# A nanobody interface on a NADAR domain-containing protein

The binder covered a surface made of helices, short strands and adjoining loops on its target, a NADAR domain-containing protein from Gammaproteobacteria. All structures and outcomes described here were computed, not measured, and real binding may differ.

Target sequence: MPLFPPDNDTAMYFSMDDPNQLVSRLANFPFLLDDEVWQSVEHYYQANKFIKPNYQTKIRLAVTSERARKLGQTWLQRKRPDFKQVRATLMTRAVYTQCRTHAELAERLLATGEQDLVESSQYDYFWGCGRDRRGHNQFGQVLMNVRAKLNSERSEAV

Starting nanobody: QVQLVESGGGLVQPGGSLRLSCAASGSIASFRITGWYRQAPGKQRELVAHIIGNVITKYADSVKGRFTISRDNAKNTVYLQMNSLKPEDTAVYYCNERRETLRPSDPFGFDVYDSWGQGTQVTVSS

Predicted structure:
């Protein structure tokens, strides 16, 4: 990874926290996953940080995505020991399932064609590109992986 | 294994109403994705409406505004209220329960199992 990556003027920059852009972690597009209904990707992601079912349920039933996020930031509950290894998979499952459930979201994502998708968070170096664009952009990668899967499914249907 | 039993079909005049019921019994612990499909003579079976977890509903364009799907968890029953019926609604209506199980190592892999009822005839005729 270069220290100073070049400008990418063909990339689409977006915010994973803006419910009006592409596919947001916070947007209230409910979906069924793991035998439960989840109000948003964020509810699913935050609940799956933790081991105890009662705390997972508290997060699942949070009134808003923002509340679910706050509950997921606690120091007082034991997190699953493998969370860092599985978090990208968990995010991918949730985003894909949400897009399968809501055609509007699938169409937003497919409309980006083959553009690189870059999550523009200044402070999130795992999910976003960070202030200096040295972040791993894993949410952008999740969206591009889900986009590729959706394209494959549509080509097979034709 | 789940058993699905439809009821409420029949003969009705255009503009009339019917309420279909789908009662579930057997070994399934919960309904996750439940819906109604219909098949007119010489046509393929098509989705009419489905309900996911009592929260998410989806309707075919041809029935939006006229049909309402709902679920009574206490009775393990899904209903289809059909209003303003038209001759083109004539079909055998089938209840379906779909179970999707995510494969542990593949974020895109689902195993899908469908259970179907025997169908109930709806005839809309002058």
């Amino acid at each position: 990874m270069p220290l100073f990556p070049p400008d990418n003027d063909t990339a689409m920059y977006f915010s994973m926290d803006d419910p009006n852009q592409l596919v947001s972690r916070l947007a209230n597009f409910p979906f069924l996953l793991d035998d439960e209904v989840w109000q948003s990707v964020e509810h699913y992601y935050q609940a799956n940080k933790f081991i105890k079912p009662n705390y997972q349920t508290k997060i699942r039933l949070a009134v808003t995505s923002e509340r679910a996020r706050k509950l997921g930031q606690t120091w007082l509950q034991r997190k699953r020991p493998d969370f860092k290894q599985v978090r990208a998979t968990l995010m991918t499952r949730a985003v894909y399932t949400q897009c399968r459930t809501h055609a509007e979201l699938a169409e937003r994502l497919l409309a980006t064609g083959e553009q690189d998708l870059v999550e523009s968070s200044q402070y999130d170096y795992f999910w976003g590109c960070g202030r200096d664009r040295r972040g791993h952009n894993q949410f952008g990668q999740v969206l591009m992986n889900v986009r590729a899967k959706l394209n494959s499914e549509r080509s097979e249907a034709v | 294994q789940v058993q699905l039993v439809e009821s409420g079909g029949g003969l009705v005049q255009p503009g009339g109403s019917l309420r279909l019921s789908c009662a579930a019994s057997g070994s399934i612990a919960s309904f996750r994705i439940t819906g109604w499909y219909r098949q007119a003579p010489g046509k393929q079976r098509e989705l009419v409406a489905h309900i996911i977890g009592n929260v998410i509903t989806k309707y075919a364009d041809s029935v939006k505004g006229r049909f309402t799907i709902s679920r009574d968890n206490a009775k393990n029953t899904v209903y289809l209220q059909m209003n303003s019926l038209k001759p083109e609604d004539t079909a055998v209506y089938y209840c379906n329960e779909r179970r999707e199980t995510l494969r542990p190592s593949d974020p895109f892999g689902f195993d899908v199992y469908d259970s179907w009822g025997q169908g109930t005839q709806v005839t809309v005729s002058s």

Residues are numbered sequentially along each chain, without an antibody scheme. Initially, the nanobody's CDR1 and CDR2 loops lay around target residues Pro30 to Asp35, while CDR3 reached across the helices bearing Arg93, Tyr96 and Val146. Each step changed the template, meaning the best binder so far.

## Peripheral CDR3 positions and the strand-facing loops

Arginine in place of Thr101, with asparagine in place of Ser105, seemed to enhance predicted affinity. Neither CDR3 position explained this: 101 had no stable contact before or after, and 105 still only grazed target Arg93. Binder Phe110 did gain packing against target Leu33. The variant became the template.

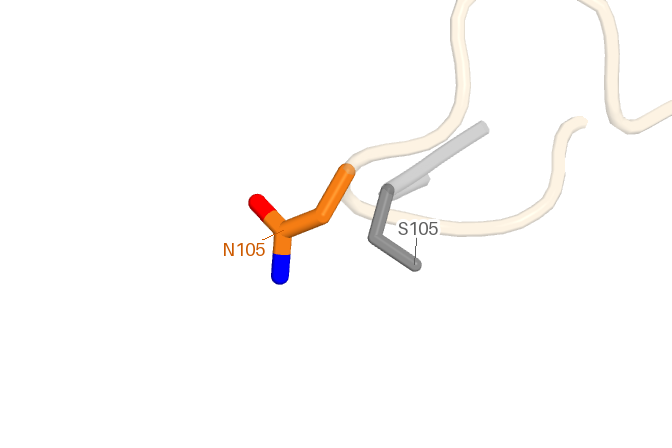
Asparagine in place of binder Ser105, with no target residue near enough to draw; close-ups show old side chains in gray, new ones in orange and target residues in blue. Dashes in these pictures mark polar contacts in a single prediction; the text counts only contacts that most of the models share.

The variant with asparagine in place of Arg32 and glycine in place of Ile56 was predicted to bind far less tightly. It could not be placed reliably on the target. Arg32 had touched target Leu32 and hydrogen-bonded to the Asp35 backbone, while Ile56 had covered target Pro30, Phe31 and Thr101. Shortening either side chain could have been responsible.

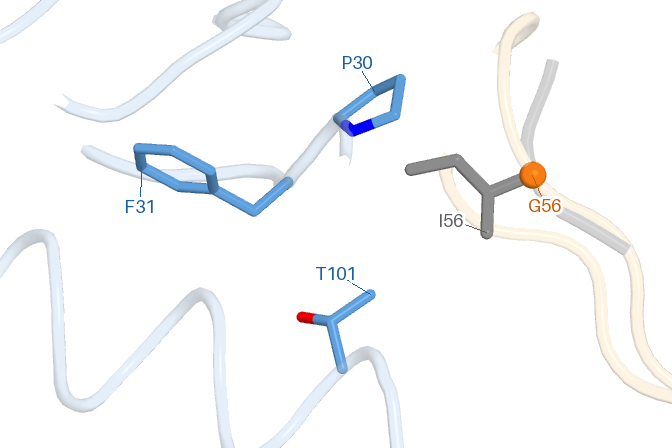
Glycine in place of binder Ile56, laid onto the earlier pose beside target Pro30, Phe31 and Thr101.

Introduced together, threonine in place of Ile33, glycine in place of Asn54 and asparagine in place of Lys58 produced a predicted gain in binding. Thr33 largely gave up the packing on target Leu32, and position 54 remained without a stable partner. However, Asn58 hydrogen-bonded to the backbone of target Thr101, and binder Val55 settled against target Val37, perhaps compensating. All three changes were carried forward.

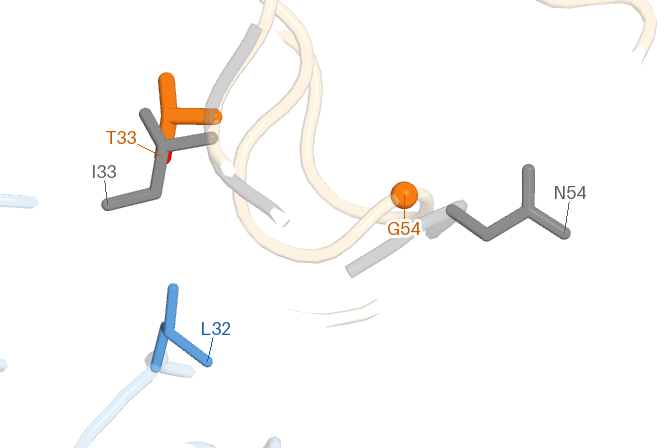
Threonine in place of binder Ile33 and glycine in place of Asn54, with target Leu32.

## The helical face and the Asp35 loop

With asparagine in place of Arg99, glutamate in place of Pro104 and tryptophan in place of Pro107, the modelled interaction was greatly weakened. Trp107 kept proline's packing on target Thr89 and Thr92, hydrogen-bonded to Thr89 and reached Asn145. Yet position 99 lost its salt bridge to target Asp35, 104 its backbone hydrogen bond to Arg93, and 58 its bond to Thr101. Removing two prolines may also have loosened CDR3.

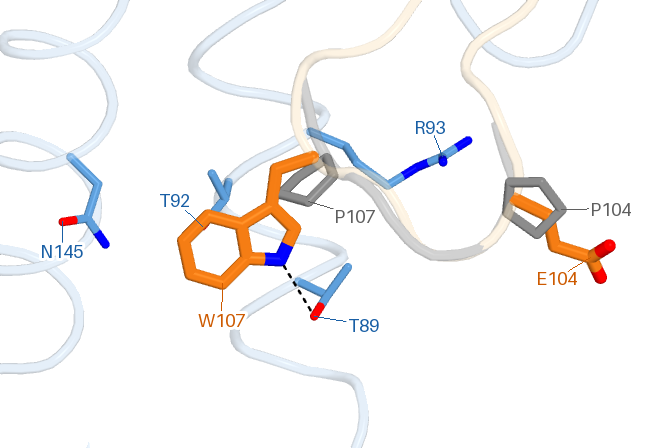
Tryptophan and glutamate in place of binder Pro107 and Pro104, respectively, with target Thr89, Thr92, Arg93 and Asn145.

Histidine in place of both Ile56 and Arg99, with serine in place of Asp106, appeared to diminish computed affinity. His56 left target Pro30, Phe31 and Thr101 for His102. His99, shorter than arginine and mostly uncharged, only brushed target Asp35. These losses probably outweighed a new backbone hydrogen bond between Ser106 and target Arg93.

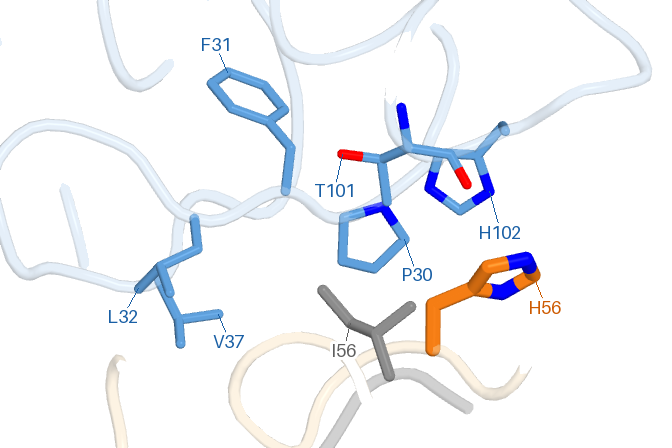
Histidine in place of binder Ile56, with target Pro30, Phe31, Leu32, Val37, Thr101 and His102.

## The patch around Tyr96 and Val146

The variant carrying arginine in place of Phe31 and glutamate in place of both Asn105 and Phe108 was expected to bind much less tightly. No dependable pose emerged. Binder Phe31 had rested on target Asp35, and Asn105 had been marginal, but Phe108 had nestled among target Thr92, Tyr96, Asn145, Val146 and Lys149. A carboxylate there would be costly to strip of water, even near a lysine.

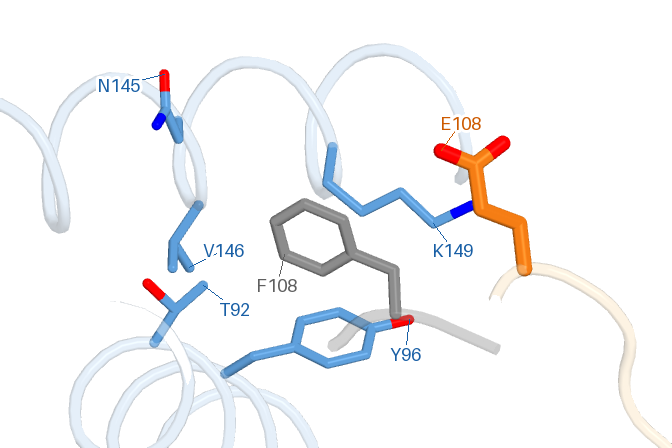
Glutamate in place of binder Phe108, laid onto the earlier pose among target Thr92, Tyr96, Asn145, Val146 and Lys149.

Introduced into the template, valine in place of Ile52 and aspartate in place of Phe108 produced a large predicted loss in binding. The model again settled on no convincing arrangement. Valine merely trimmed the CDR2 side chain that had packed on target Leu32, so replacing the aromatic ring with an acid was the likelier cause.

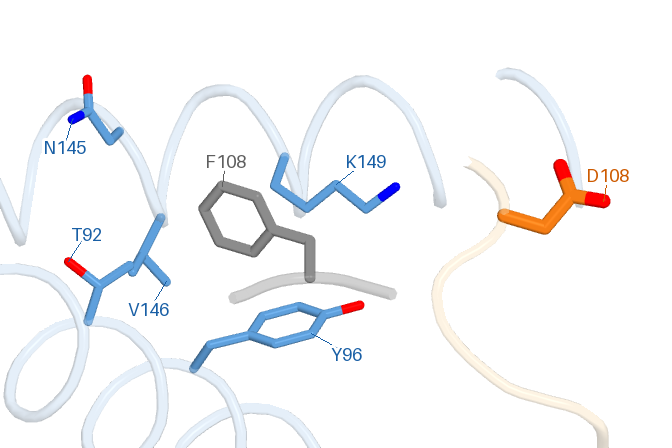
Aspartate in place of binder Phe108, superimposed on the earlier pose with target Thr92, Tyr96, Asn145, Val146 and Lys149.

With alanine in place of Ile52, phenylalanine in place of Arg103 and tryptophan in place of Phe108, the computed interaction was much weakened. The contacts offered little explanation. Ala52 still met target Leu32, Phe103 kept the backbone bond to Arg93, Trp108 retained phenylalanine's partners, and binder Ile56 gained target Val37. Alanine may have been too small, or tryptophan too bulky.

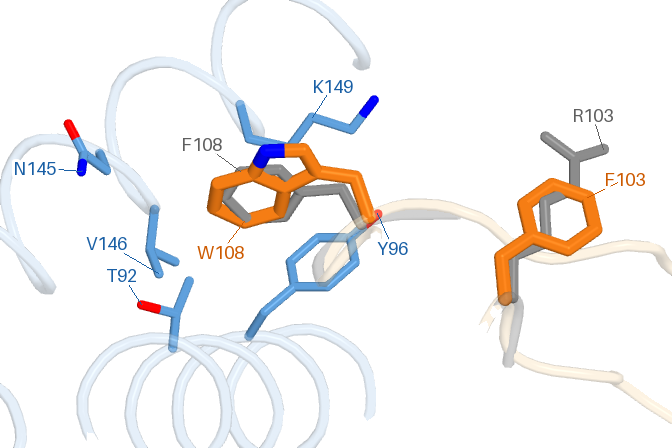
Tryptophan and phenylalanine in place of binder Phe108 and Arg103, respectively, with target Thr92, Tyr96, Asn145, Val146 and Lys149.

## The CDR2 rim and the surface between Leu33 and Tyr96

Asparagine in place of Gly54, lysine in place of Asn58 and serine in place of Asn105, all starting residues, seemed to diminish predicted affinity. Lys58 also bonded to the backbone of target Thr101, so that bond did not require asparagine. Positions 54 and 105 stayed peripheral. Binder Ile56 lost target Phe31, while binder Phe31 gained target Leu32, leaving the cause unclear.

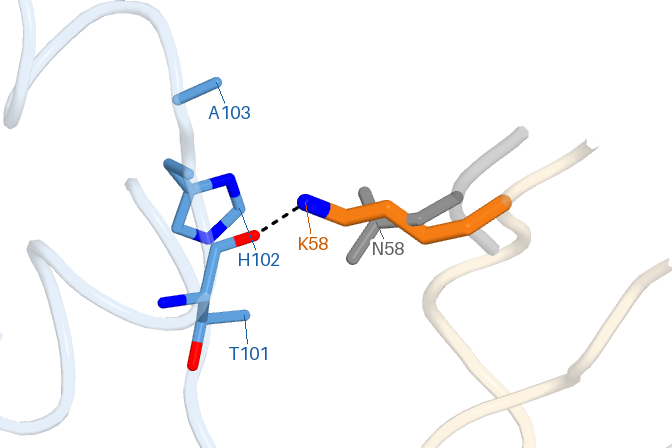
Lysine in place of binder Asn58, with target Thr101, His102 and Ala103.

The variant with lysine in place of Phe31 and phenylalanine in place of Leu102 was predicted to bind far more tightly. Lys31 kept the packing on target Asp35 and added a salt bridge to Glu36, suiting this acidic stretch. The larger Phe102 extended leucine's contacts with target Leu33 and Arg93 to Tyr96. Binder Arg32 gained a salt bridge to target Asp35 and binder Asp106 a backbone bond to target Arg93, although Ile56 lost target Phe31. Both changes entered the template, their separate contributions unresolved.

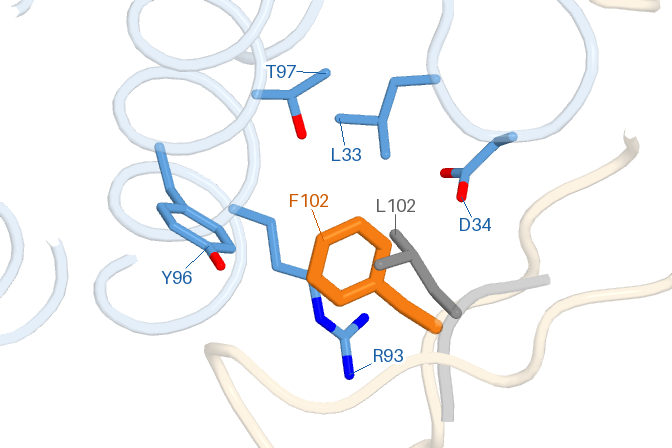
Phenylalanine in place of binder Leu102, with target Leu33, Asp34, Arg93, Tyr96 and Thr97.

Introduced into this template, lysine in place of both Phe102 and Phe108 produced a predicted loss in binding. Lys102 traded ring packing for a salt bridge to target Asp34, but lay near the like-charged Arg93. Lys108 left the patch around target Tyr96 and only skimmed Thr89 and Arg93. The binder shifted, gaining contacts with target Pro30, Phe31 and Thr101 but losing its Ile52 packing on target Leu32 and both arginine bridges to Asp35. The rings had probably helped hold it in position.

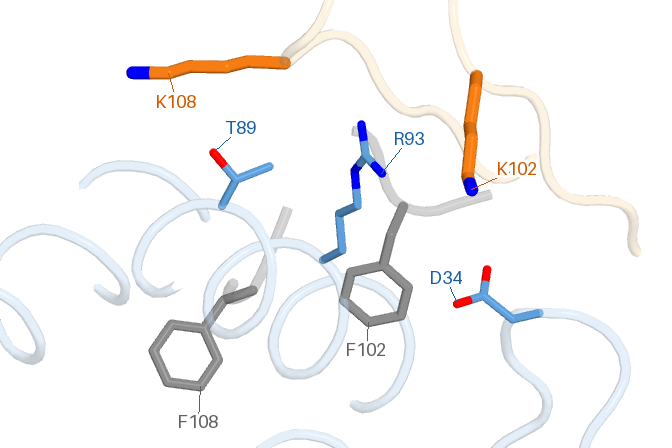
Lysine in place of binder Phe108 and Phe102, with the old binder laid onto the new pose beside target Asp34, Thr89 and Arg93.

## Contacts along Arg93 and Arg100 and their CDR1 and CDR2 counterparts

With serine in place of Arg103, valine in place of Pro107 and isoleucine in place of Phe110, the modelled interaction was preserved. Ser103 kept the bond to target Arg93, as suits a backbone contact. Val107 packed on target Thr89 and Thr92, like proline, and added a backbone bond to Arg93. Ile110 rested on target Tyr96 instead of Arg100. The template remained unchanged.

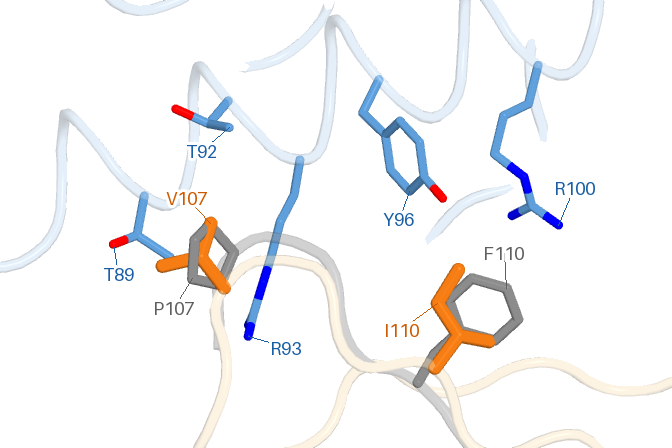
Valine and isoleucine in place of binder Pro107 and Phe110, respectively, with target Thr89, Thr92, Arg93, Tyr96 and Arg100.

Phenylalanine in place of Lys31, alanine in place of Gly53 and tyrosine in place of Phe110 appeared to diminish predicted affinity sharply. Tyr110 added packing on target Tyr96 and a hydrogen bond to Arg100, while Ala53 pressed on target Phe31 and Val37, where glycine had made little contact. However, the salt bridges from positions 31 and 32 vanished, as did packing by binder Ile52 and Val55. Lost charge pairing, or crowding by the added methyl, may have outweighed the gains.

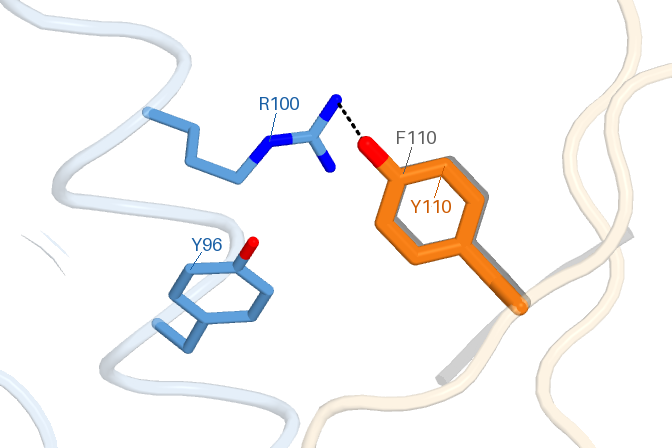
Tyrosine in place of binder Phe110, with target Tyr96 and Arg100.

The variant with serine in place of Arg32 and leucine in place of both Ile52 and Phe102 was expected to bind far less tightly. Leu52 still packed on target Leu32, but Ser32 could not bridge to Asp35, and Leu102 fell short of Tyr96. Binder Arg99 also lost target Asp35, and binder Asp106 its bond to target Arg93. Charge pairing and aromatic packing had thus suffered together.

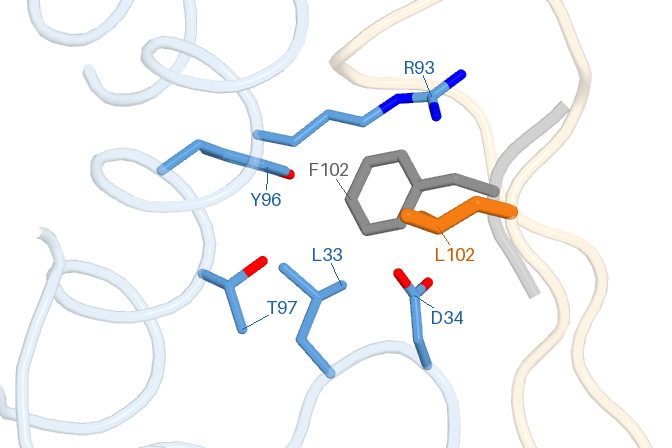
Leucine in place of binder Phe102, with target Leu33, Asp34, Arg93, Tyr96 and Thr97.

Introduced into the template, glycine in place of Asp106 and glutamate in place of Phe108 produced a large computed loss in binding. No reliable pose remained. Glycine may have loosened the backbone that bonded to target Arg93, but the result matched both earlier variants with an acid at 108.

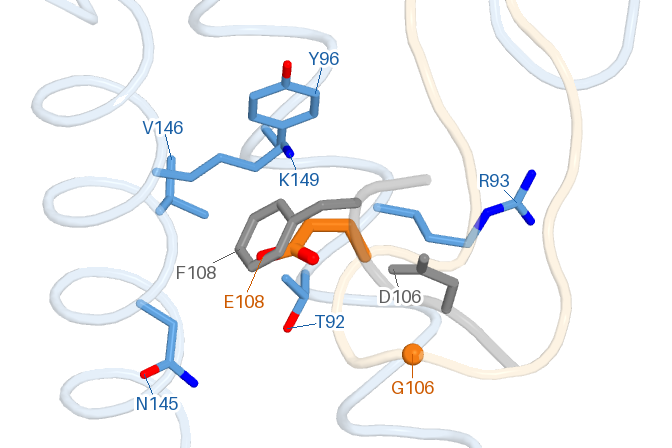
Glutamate and glycine in place of binder Phe108 and Asp106, respectively, laid onto the earlier pose with target Thr92, Arg93, Tyr96, Asn145, Val146 and Lys149.

## The interface as a whole

The best design carried Lys31, Thr33, Gly54, Asn58, Arg101, Phe102 and Asn105. It had a confidently modelled interface and was predicted to bind far better than the starting nanobody.

Final sequence: QVQLVESGGGLVQPGGSLRLSCAASGSIASKRTTGWYRQAPGKQRELVAHIIGGVITNYADSVKGRFTISRDNAKNTVYLQMNSLKPEDTAVYYCNERRERFRPNDPFGFDVYDSWGQGTQVTVSS

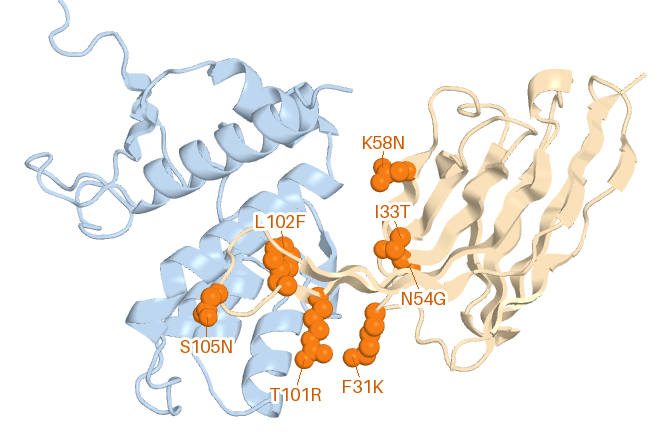
The whole final complex, with the target pale blue, the binder pale orange and side chains differing from the start as orange spheres.

Because changes always came in groups, preferences at single positions remained inferences. The predictions favored phenylalanine at binder position 108, against target Tyr96 and Val146, and at 102, spanning target Leu33, Arg93 and Tyr96. They also favored long basic side chains facing target Asp35 and Glu36, supplied by Lys31, Arg32 and Arg99. Aliphatic Ile52, Val55 and Ile56 covered target Leu32, Val37 and Pro30, and binder Glu100 paired with target Arg100, although that glutamate was never varied.

Binder positions 103, 107 and 110 tolerated serine, valine and isoleucine together, with backbone bonds to target Arg93 maintained. The predictions argued against charge at 108, especially acids, against lysine at 102, and against giving up the salt bridges to the target's acidic stretch for extra contacts elsewhere.